Designing a nanobody against a bacterial stress-response A/B barrel domain-containing protein

Target sequence: MIKHLVLFQFKEPKLKALDEAAAQLKALLGVVPSLRSMEVGVDFVKSERSMDLSLIATFDDEAGLEAYIHHPAHQEVATFIKAHALLSKACDYQF

Starting nanobody, numbered sequentially along the chain: EVQLVESGGGLVQPGGSLRLSCAASGRTSSIYSVGWFRQAPGQEREFVALIILSSGGTDYSDSAKGRFTISRDNAKNTVYLQMNSLKPEDTGVYFCAARDRDSYFLNYWGQGTQVTVSS

Predicted complex (target, then binder):
């Protein structure tokens, strides 16, 4: 199986944008056929080393992760996040 | 920069076949995957199939599975969609799109090629 971890930092003002991004990401579960699970969290420590938002998603294989990236529903969410994010970092691994 | 050009669309009877081509030019070594999408008038663009260029891994929508085959020719920088057993609901404009390996976006899109399945 594949684990897809992404951390995001958002531009200010960010509270509404973080809530909206989290809702849109969670809504992908059941819409994107290859998406097995989706956990989304907003950071509560807010330190200099903190990111603002995380997602943890799972797929059966690399093709499933790629299908998620290609999916129009994901592309809409990615467009929203790109408009609000300063940066993101990802780690994709088998488990 | 990468450019994508689709070809091979046309009019075909139900049950027929077409092969679409997506030719890439420019900085093609940065492309990680290529997907095919389609859009009928008044409908949202929908996913059809993808191929990961390095591994050859593929995925298909439920509507394409068993009827369509995506393939690649790395020497020609071309991705193909073989469409068999075509149905009227397959009618639409078919687009290819490519993802750059460092992006979570479909960075490059072709202009589309029309496929019409009609008696």
């Amino acid at each position: 199986m594949i684990k897809h971890l992404v951390l995001f930092q958002f531009k200010e003002p960010k509270l509404k944008a973080l809530d909206e991004a989290a809702a849109q990401l969670k809504a992908l579960l059941g819409v994107v056929p290859s998406l097995r699970s989706m956990e989304v969290g907003v950071d509560f420590v807010k330190s200099e080393r903190s990111m603002d938002l995380s997602l943890i998603a799972t797929f059966d294989d690399e093709a499933g992760l790629e299908a998620y990236i290609h999916h129009p529903a994901h592309q809409e969410v990615a467009t929203f996040i790109k408009a609000h994010a300063l940066l993101s970092k990802a780690c994709d691994y088998q488990f | 920069e990468v450019q994508l050009v689709e070809s091979g669309g046309g009019l075909v009877q139900p049950g027929g076949s077409l092969r679409l081509s997506c030719a890439a030019s420019g900085r093609t070594s940065s492309i990680y995957s290529v997907g095919w999408f389609r859009q009928a008038p008044g409908q949202e663009r929908e996913f059809v199939a993808l191929i990961i260029l390095s591994s050859g891994g593929t995925d298909y929508s439920d509507s394409a599975k068993g009827r369509f085959t995506i393939s690649r020719d790395n020497a020609k920088n071309t991705v193909y969609l073989q469409m068999n057993s075509l149905k009227p609901e397959d009618t639409g404009v078919y687009f290819c799109a490519a993802r750059d390996r460092d992006s979570y976006f479909l960075n490059y899109w072709g202009q589309g090629t029309q496929v019409t399945v009609s008696s």

Every structure and binding outcome here is a computer prediction, and none has been measured in the laboratory.

Is the effect on affinity of phenylalanine in place of the nanobody's Tyr32 positive, negative, or null?

Prediction: Null. This CDR1 tyrosine hydrogen-bonds to the target's Glu62 and rests against Glu66. Phenylalanine loses the bond but keeps the ring contact, suggesting that the hydroxyl is dispensable. The starting design remains the running best.

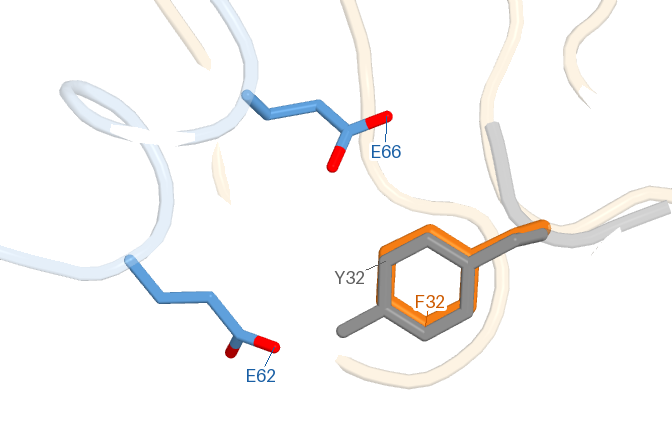
Phenylalanine (orange) in place of Tyr32 (gray), with the target's Glu62 and Glu66 (blue). Here and below, any dashes link polar atoms that lie close in one sampled model; the description keeps to bonds found in a majority of the models.

Would asparagine in place of Asp59, in CDR2, help or hurt the interaction?

Prediction: Help. Aspartate lies against the target's Ala67, while asparagine also reaches Ala63. The nanobody's Phe47 gains contact with Ala67, and its Ile52 with Ala63. A neutral amide probably suits this alanine patch, on an otherwise acidic helix, better than a negative charge does. This mutant becomes the running best.

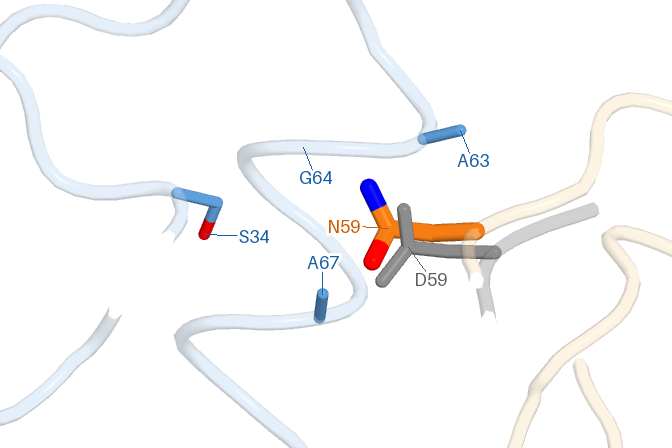
Asparagine in place of Asp59, with the target's Ala63, Gly64 and Ala67.

With asparagine in place of Arg99, in CDR3, does the nanobody bind less or more avidly than the running best?

Prediction: Much less avidly. Arginine forms a salt bridge with the target's Glu66 and leans on Ile69. The shorter asparagine hydrogen-bonds to Glu66 and touches His70 instead. The nanobody's Phe47 and Leu50 lose His70, and its Phe105 loses Thr79, so the damage seems to spread across the interface.

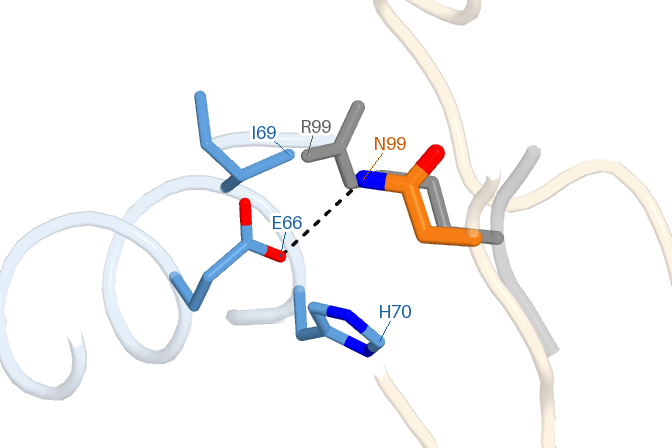
Asparagine in place of Arg99, with the target's Glu66, Ile69 and His70.

Where does a mutant with valine in place of Ile52 stand relative to the running best?

Prediction: Behind it. This CDR2 isoleucine covers the target's Glu62, Ala63 and Glu66. Valine, a carbon shorter, keeps the glutamates but misses Ala63, so the extra reach appears useful.

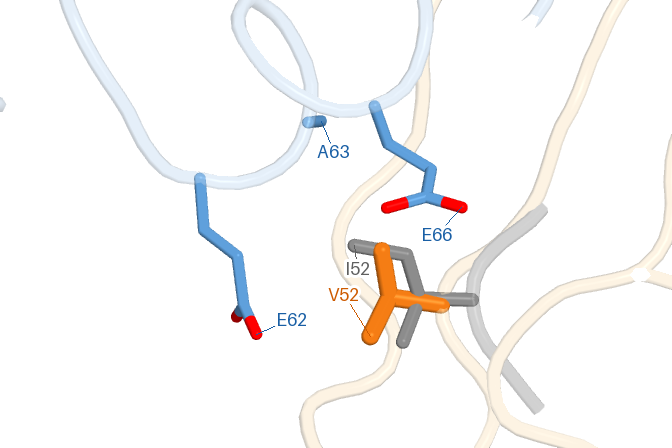
Valine in place of Ile52, with the target's Glu62, Ala63 and Glu66.

Does valine in place of Thr58 improve binding, or is it a liability?

Prediction: Neither; it's neutral. Both side chains only graze the target's Ala63, so trading a hydroxyl for a methyl at this CDR2 position probably has little to act on. Threonine stays.

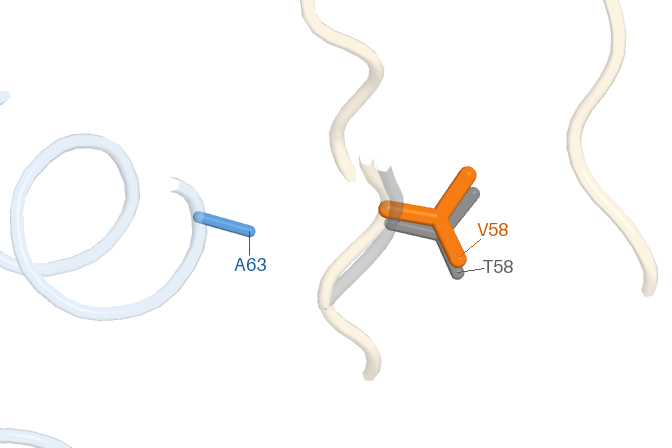
Valine in place of Thr58, with the target's Ala63.

What is the effect on affinity of arginine in place of Leu50, in CDR2?

Prediction: Strongly negative. Leucine nestles against the target's Glu66, Ala67 and His70. With arginine, the model finds no reliable way to dock the nanobody. Despite the glutamate nearby, a long, charged side chain may be hard to bury here.

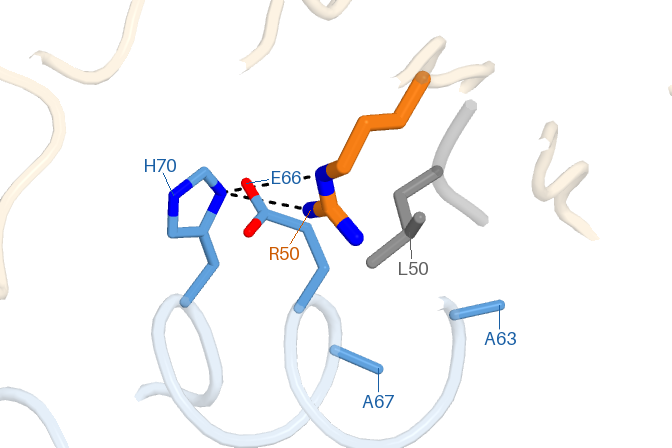
Arginine in place of Leu50, with the target's Ala63, Glu66, Ala67 and His70.

Would it help or hurt to combine aspartate in place of Asn59, tyrosine in place of Arg99 and aspartate in place of Asn107?

Prediction: Hurt, badly. Asp59 sits close to the like charge of the target's Asp61. Tyr99 trades the Glu66 salt bridge and Ile69 for His70, which the nanobody's Ser33, Phe37 and Phe47 all lose. Position 107, in CDR3, has no lasting contact either way. New contacts, including a salt bridge from the nanobody's Arg101 to the target's Glu62, do not compensate. Repulsion is a plausible contributor, but the blame cannot be divided.

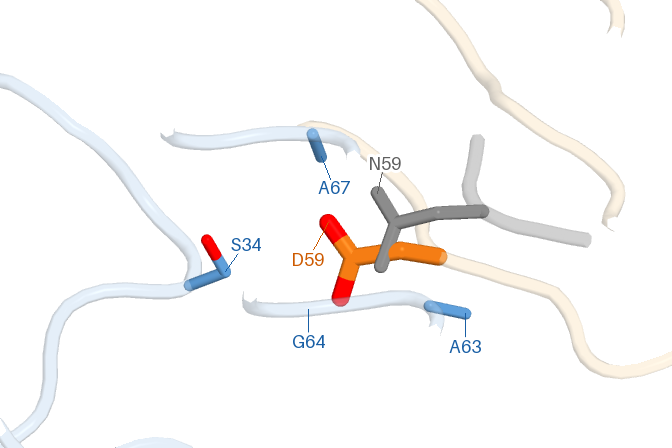
Aspartate in place of Asn59, with the target's Ala63, Gly64 and Ala67.

Does a mutant with histidine in place of Tyr32, lysine in place of Arg99 and leucine in place of Tyr104 bind less or more avidly?

Prediction: About equally avidly. Histidine only brushes the target's Glu62 and Glu66, while lysine preserves the Glu66 salt bridge and the Ile69 contact. In CDR3, Tyr104's hydrogen bond to the target's Ser88 gives way to a backbone bond from leucine to Gln75. The mutations may each be harmless or may offset one another, and none is kept.

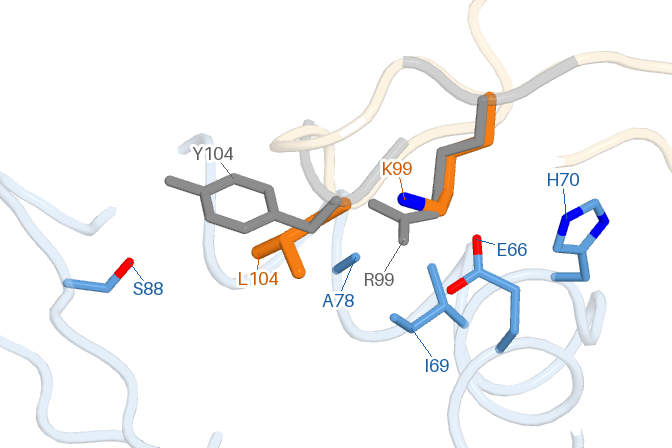
Leucine in place of Tyr104 and lysine in place of Arg99, with the target's Glu66, Ile69, His70, Ala78 and Ser88.

Where does aspartate in place of Leu106 leave the nanobody relative to the running best?

Prediction: Behind it. This CDR3 leucine lies against the target's His70 and Gln75, whereas aspartate finds no stable partner. The nanobody's Phe47 and Leu50 also lose His70, and its Phe105 loses Thr79. A charge probably disturbs the nonpolar cluster around the histidine.

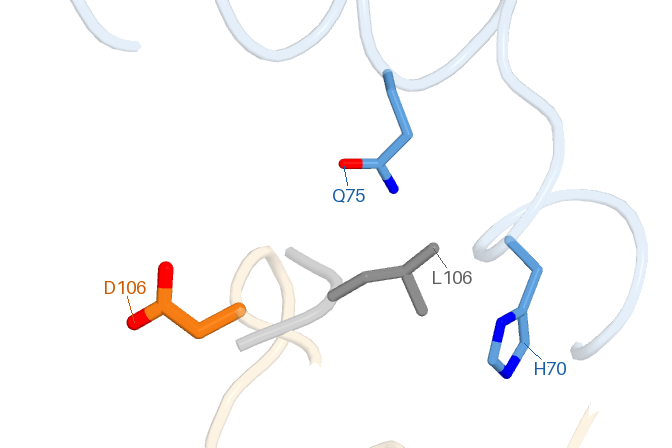
Aspartate in place of Leu106, with the target's His70 and Gln75.

Is tyrosine in place of Leu50 an improvement or a liability for binding?

Prediction: A serious liability. Leucine's fit against the target's Glu66, Ala67 and His70 gives way to a complex too uncertain to interpret. The rigid ring and its polar tip may suit that space poorly.

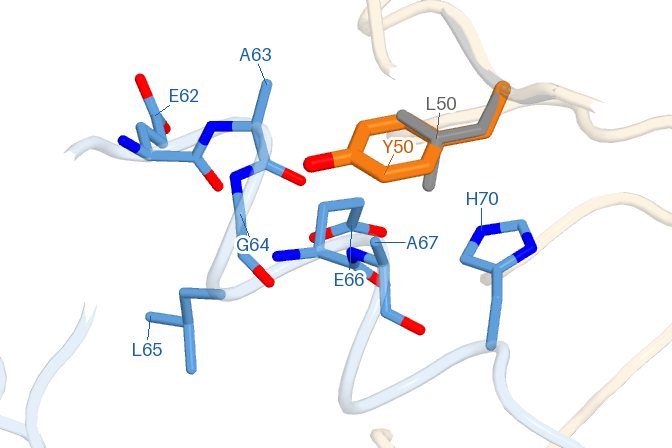
Tyrosine in place of Leu50, overlaid on the earlier design's pose, with the target's helix from Glu62 to Ala67 and His70.

Is the effect on affinity of tyrosine in place of Gly35, in CDR1, positive, negative, or null?

Prediction: Strongly negative. Glycine makes glancing contact with the target's His70, and the mutant has no dependable binding arrangement. Having no side chain, glycine may leave room for the histidine that a bulky ring would take away.

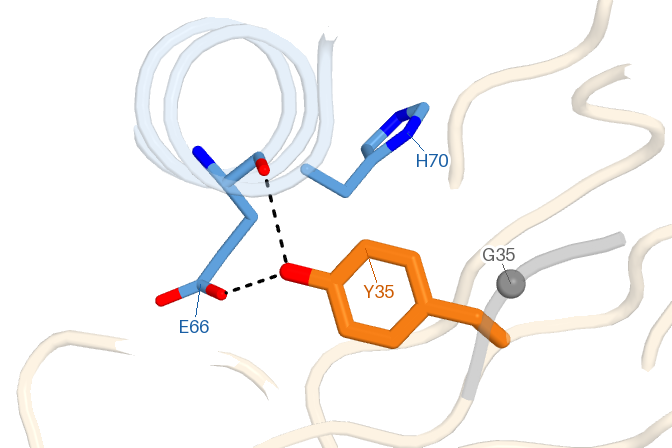
Tyrosine in place of Gly35, with the target's Glu66 and His70.

Would asparagine in place of Tyr32 help or hurt?

Prediction: Hurt. Asparagine hydrogen-bonds to the target's Glu66, but gives up both the bond to Glu62 and the ring's contact with Glu66. Since phenylalanine is tolerated, the ring is the likelier loss.

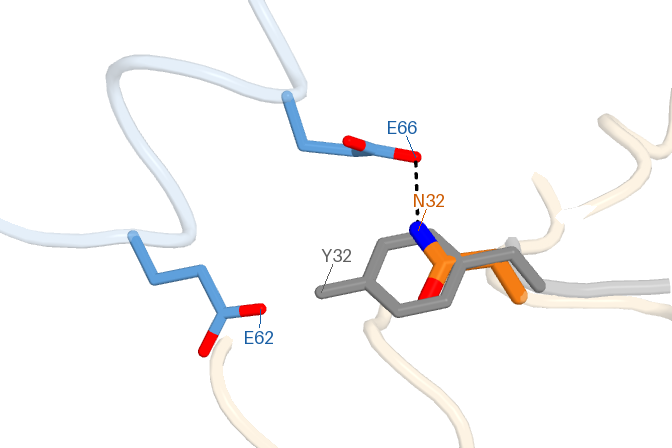
Asparagine in place of Tyr32, with the target's Glu62 and Glu66.

With glutamine in place of Tyr32, glycine in place of Arg99 and glutamine in place of Tyr104, is binding less or more avid?

Prediction: Far less avid. The original side chains engage the target's Glu62, Glu66, Ile69 and Ser88, and without them the model cannot place the nanobody with confidence. Removing two rings and a salt bridge together may strip away too much, though no one mutation can be singled out.

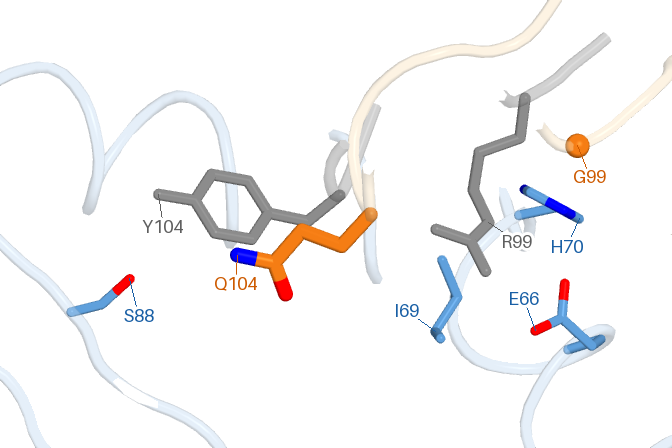
Glutamine in place of Tyr104 and glycine in place of Arg99, with the target's Glu66, Ile69, His70 and Ser88.

How does a mutant with tryptophan in place of Leu50 stand against the running best?

Prediction: Behind it. Tryptophan keeps leucine's partners and adds the target's Ala63, while the nanobody's Tyr104 picks up His4, Ala90 and Asp92. However, the nanobody's Phe37, Phe47 and Ile52 lose Pro72, Ala67 and Glu62, respectively, suggesting that the bulk displaces its neighbors. Size is not the whole story, since the smaller tyrosine fares worse still.

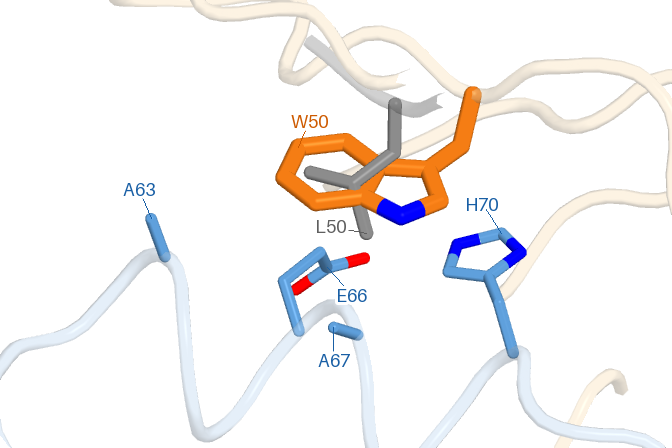
Tryptophan in place of Leu50, with the target's Ala63, Glu66, Ala67 and His70.

Does phenylalanine in place of Arg99 improve binding, or is it a liability?

Prediction: It improves binding. The salt bridge to the target's Glu66 disappears, and the ring settles against His70 rather than Ile69. The nanobody's Tyr104 takes over Ile69, and its Phe47 moves from His70 to His71. Its Ser33 loses a hydrogen bond to His70, and its Leu50 loses Ala67. A ring against the histidine seems to be worth these losses. The earlier Tyr99 mutant carries other mutations, so it is no clean test of that idea. This becomes the running best.

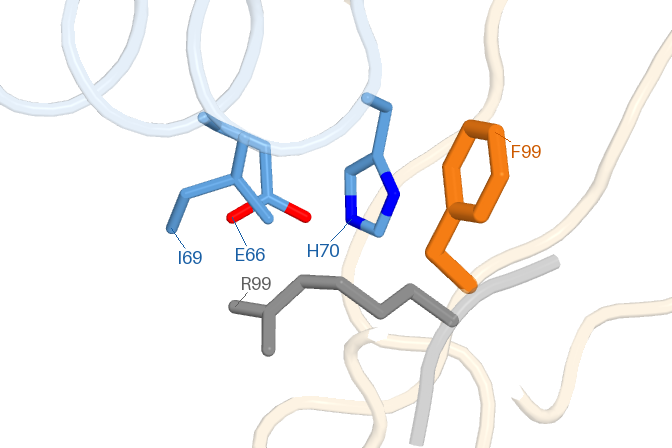
Phenylalanine in place of Arg99, with the target's Glu66, Ile69 and His70.

What is the combined effect on affinity of phenylalanine in place of Tyr32, asparagine in place of Ser55 and glutamate in place of Asp100?

Prediction: Positive. Phe32 again keeps the target's Glu66 while dropping the bond to Glu62. In CDR2, Asn55 just reaches Glu62, where serine has no steady partner. Position 100, in CDR3, has none before or after. These contacts do not explain the gain, and all three mutations pass together into the new running best.

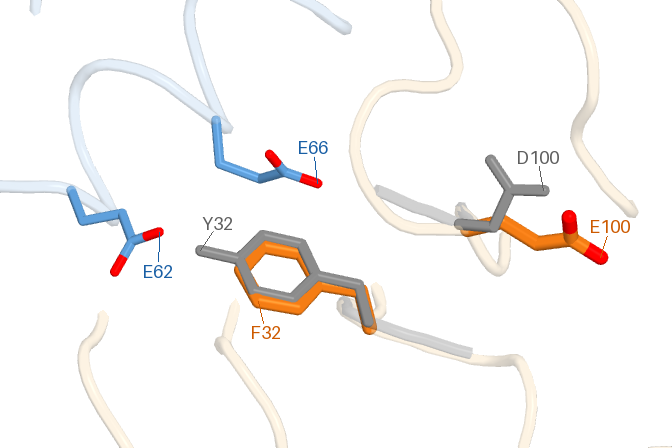
Phenylalanine in place of Tyr32 and glutamate in place of Asp100, with the target's Glu62 and Glu66.

Would leucine in place of Phe99 help or hurt the interaction?

Prediction: Hurt, and by a lot. Leucine touches the target's Ile69 instead of His70. The nanobody's Ser33, Phe47 and Leu50 revert to their earlier contacts, and its Arg101 loses a salt bridge to the target's Glu62. Being nonpolar is apparently not enough, as leucine offers neither a flat ring nor arginine's charge.

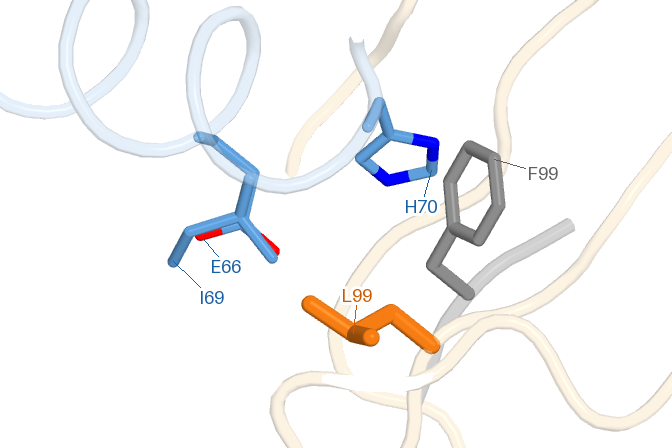
Leucine in place of Phe99, with the target's Glu66, Ile69 and His70.

Does a mutant with tyrosine in place of Phe32, aspartate in place of Asn59 and arginine in place of Phe99 bind less or more avidly?

Prediction: Much less avidly. Tyr32 regains its hydrogen bond to the target's Glu62, and Arg99 its salt bridge to Glu66. But position 99 leaves His70, Asp59 misses Gly64, and the nanobody's Arg101 and Tyr104 lose Glu62 and Ile69. The earlier single mutants point to positions 59 and 99 as the likely causes.

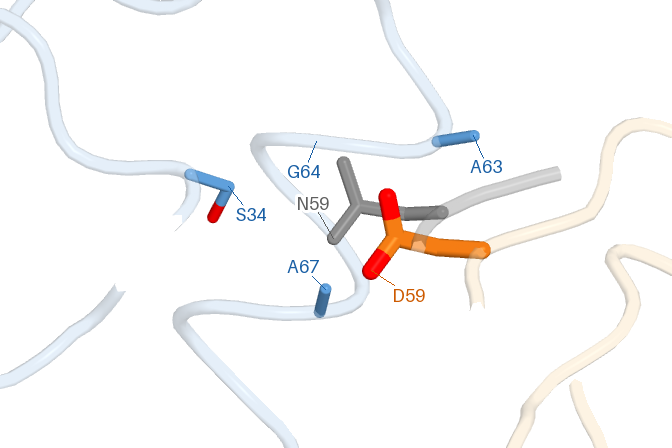
Aspartate in place of Asn59, with the target's Ala63, Gly64 and Ala67.

Where does a mutant with proline in place of Asn59 stand relative to the running best?

Prediction: Far behind it. Asparagine lies along the target's Ala63, Gly64 and Ala67, while the proline mutant yields no trustworthy complex. Proline restricts the backbone and cannot donate a backbone hydrogen bond, so it may distort this stretch of CDR2.

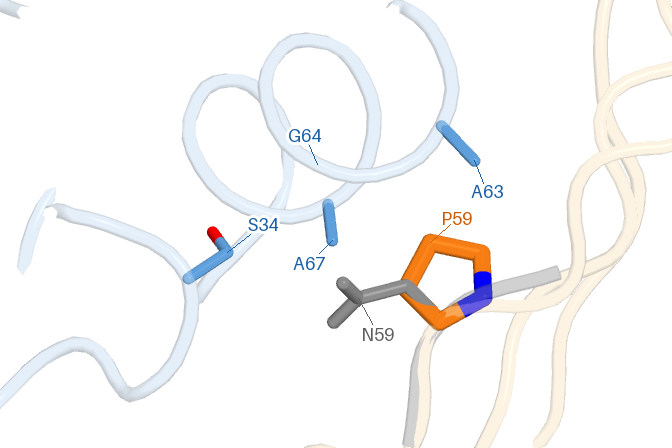
Proline in place of Asn59, overlaid on the earlier design's pose, with the target's Ala63, Gly64 and Ala67.

The best design overall carries Phe32, Asn55, Asn59, Phe99 and Glu100. It is predicted to bind far better than the starting nanobody, with a confidently modelled interface.

Final sequence: EVQLVESGGGLVQPGGSLRLSCAASGRTSSIFSVGWFRQAPGQEREFVALIILSNGGTNYSDSAKGRFTISRDNAKNTVYLQMNSLKPEDTGVYFCAAFERDSYFLNYWGQGTQVTVSS

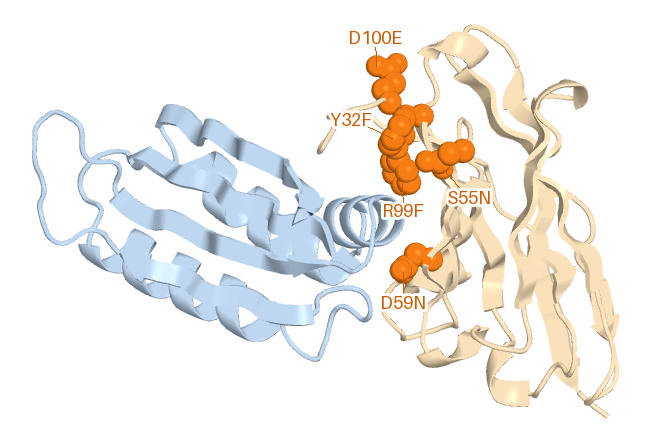
The final complex, with the target in pale blue, the nanobody in pale orange and the side chains that differ from the start as orange spheres.

What does this target want from a binder? The predictions favor close, largely uncharged contact along its helices from Glu62 to Lys82. On the nanobody, that means phenylalanine at 99 against the target's His70, a ring at 32 against Glu66, leucine at 50 beside that same glutamate, isoleucine at 52 reaching Ala63, and neutral asparagine at 59 over Ala63, Gly64 and Ala67. Glycine at 35 and leucine at 106 each beat the one alternative tried.

The modelled interface also rests on the nanobody's Ser33, hydrogen-bonded to Glu66, and its Arg101, paired with Glu62. Framework residues Phe37 and Phe47 cover the target's Ala67 and His70 to Pro72, while the nanobody's Tyr104 and Phe105 cover Ile69, His74, Gln75, Ala78 and Lys82. None of these nanobody residues is tested by a mutation of its own.

The predictions argue against aspartate at 59 or 106, proline at 59, tyrosine at 35, arginine or large rings at 50, valine at 52, asparagine at 32, and asparagine or leucine at 99. Although the target's surface is acidic, they favor a well-placed ring on His70 over a salt bridge to Glu66.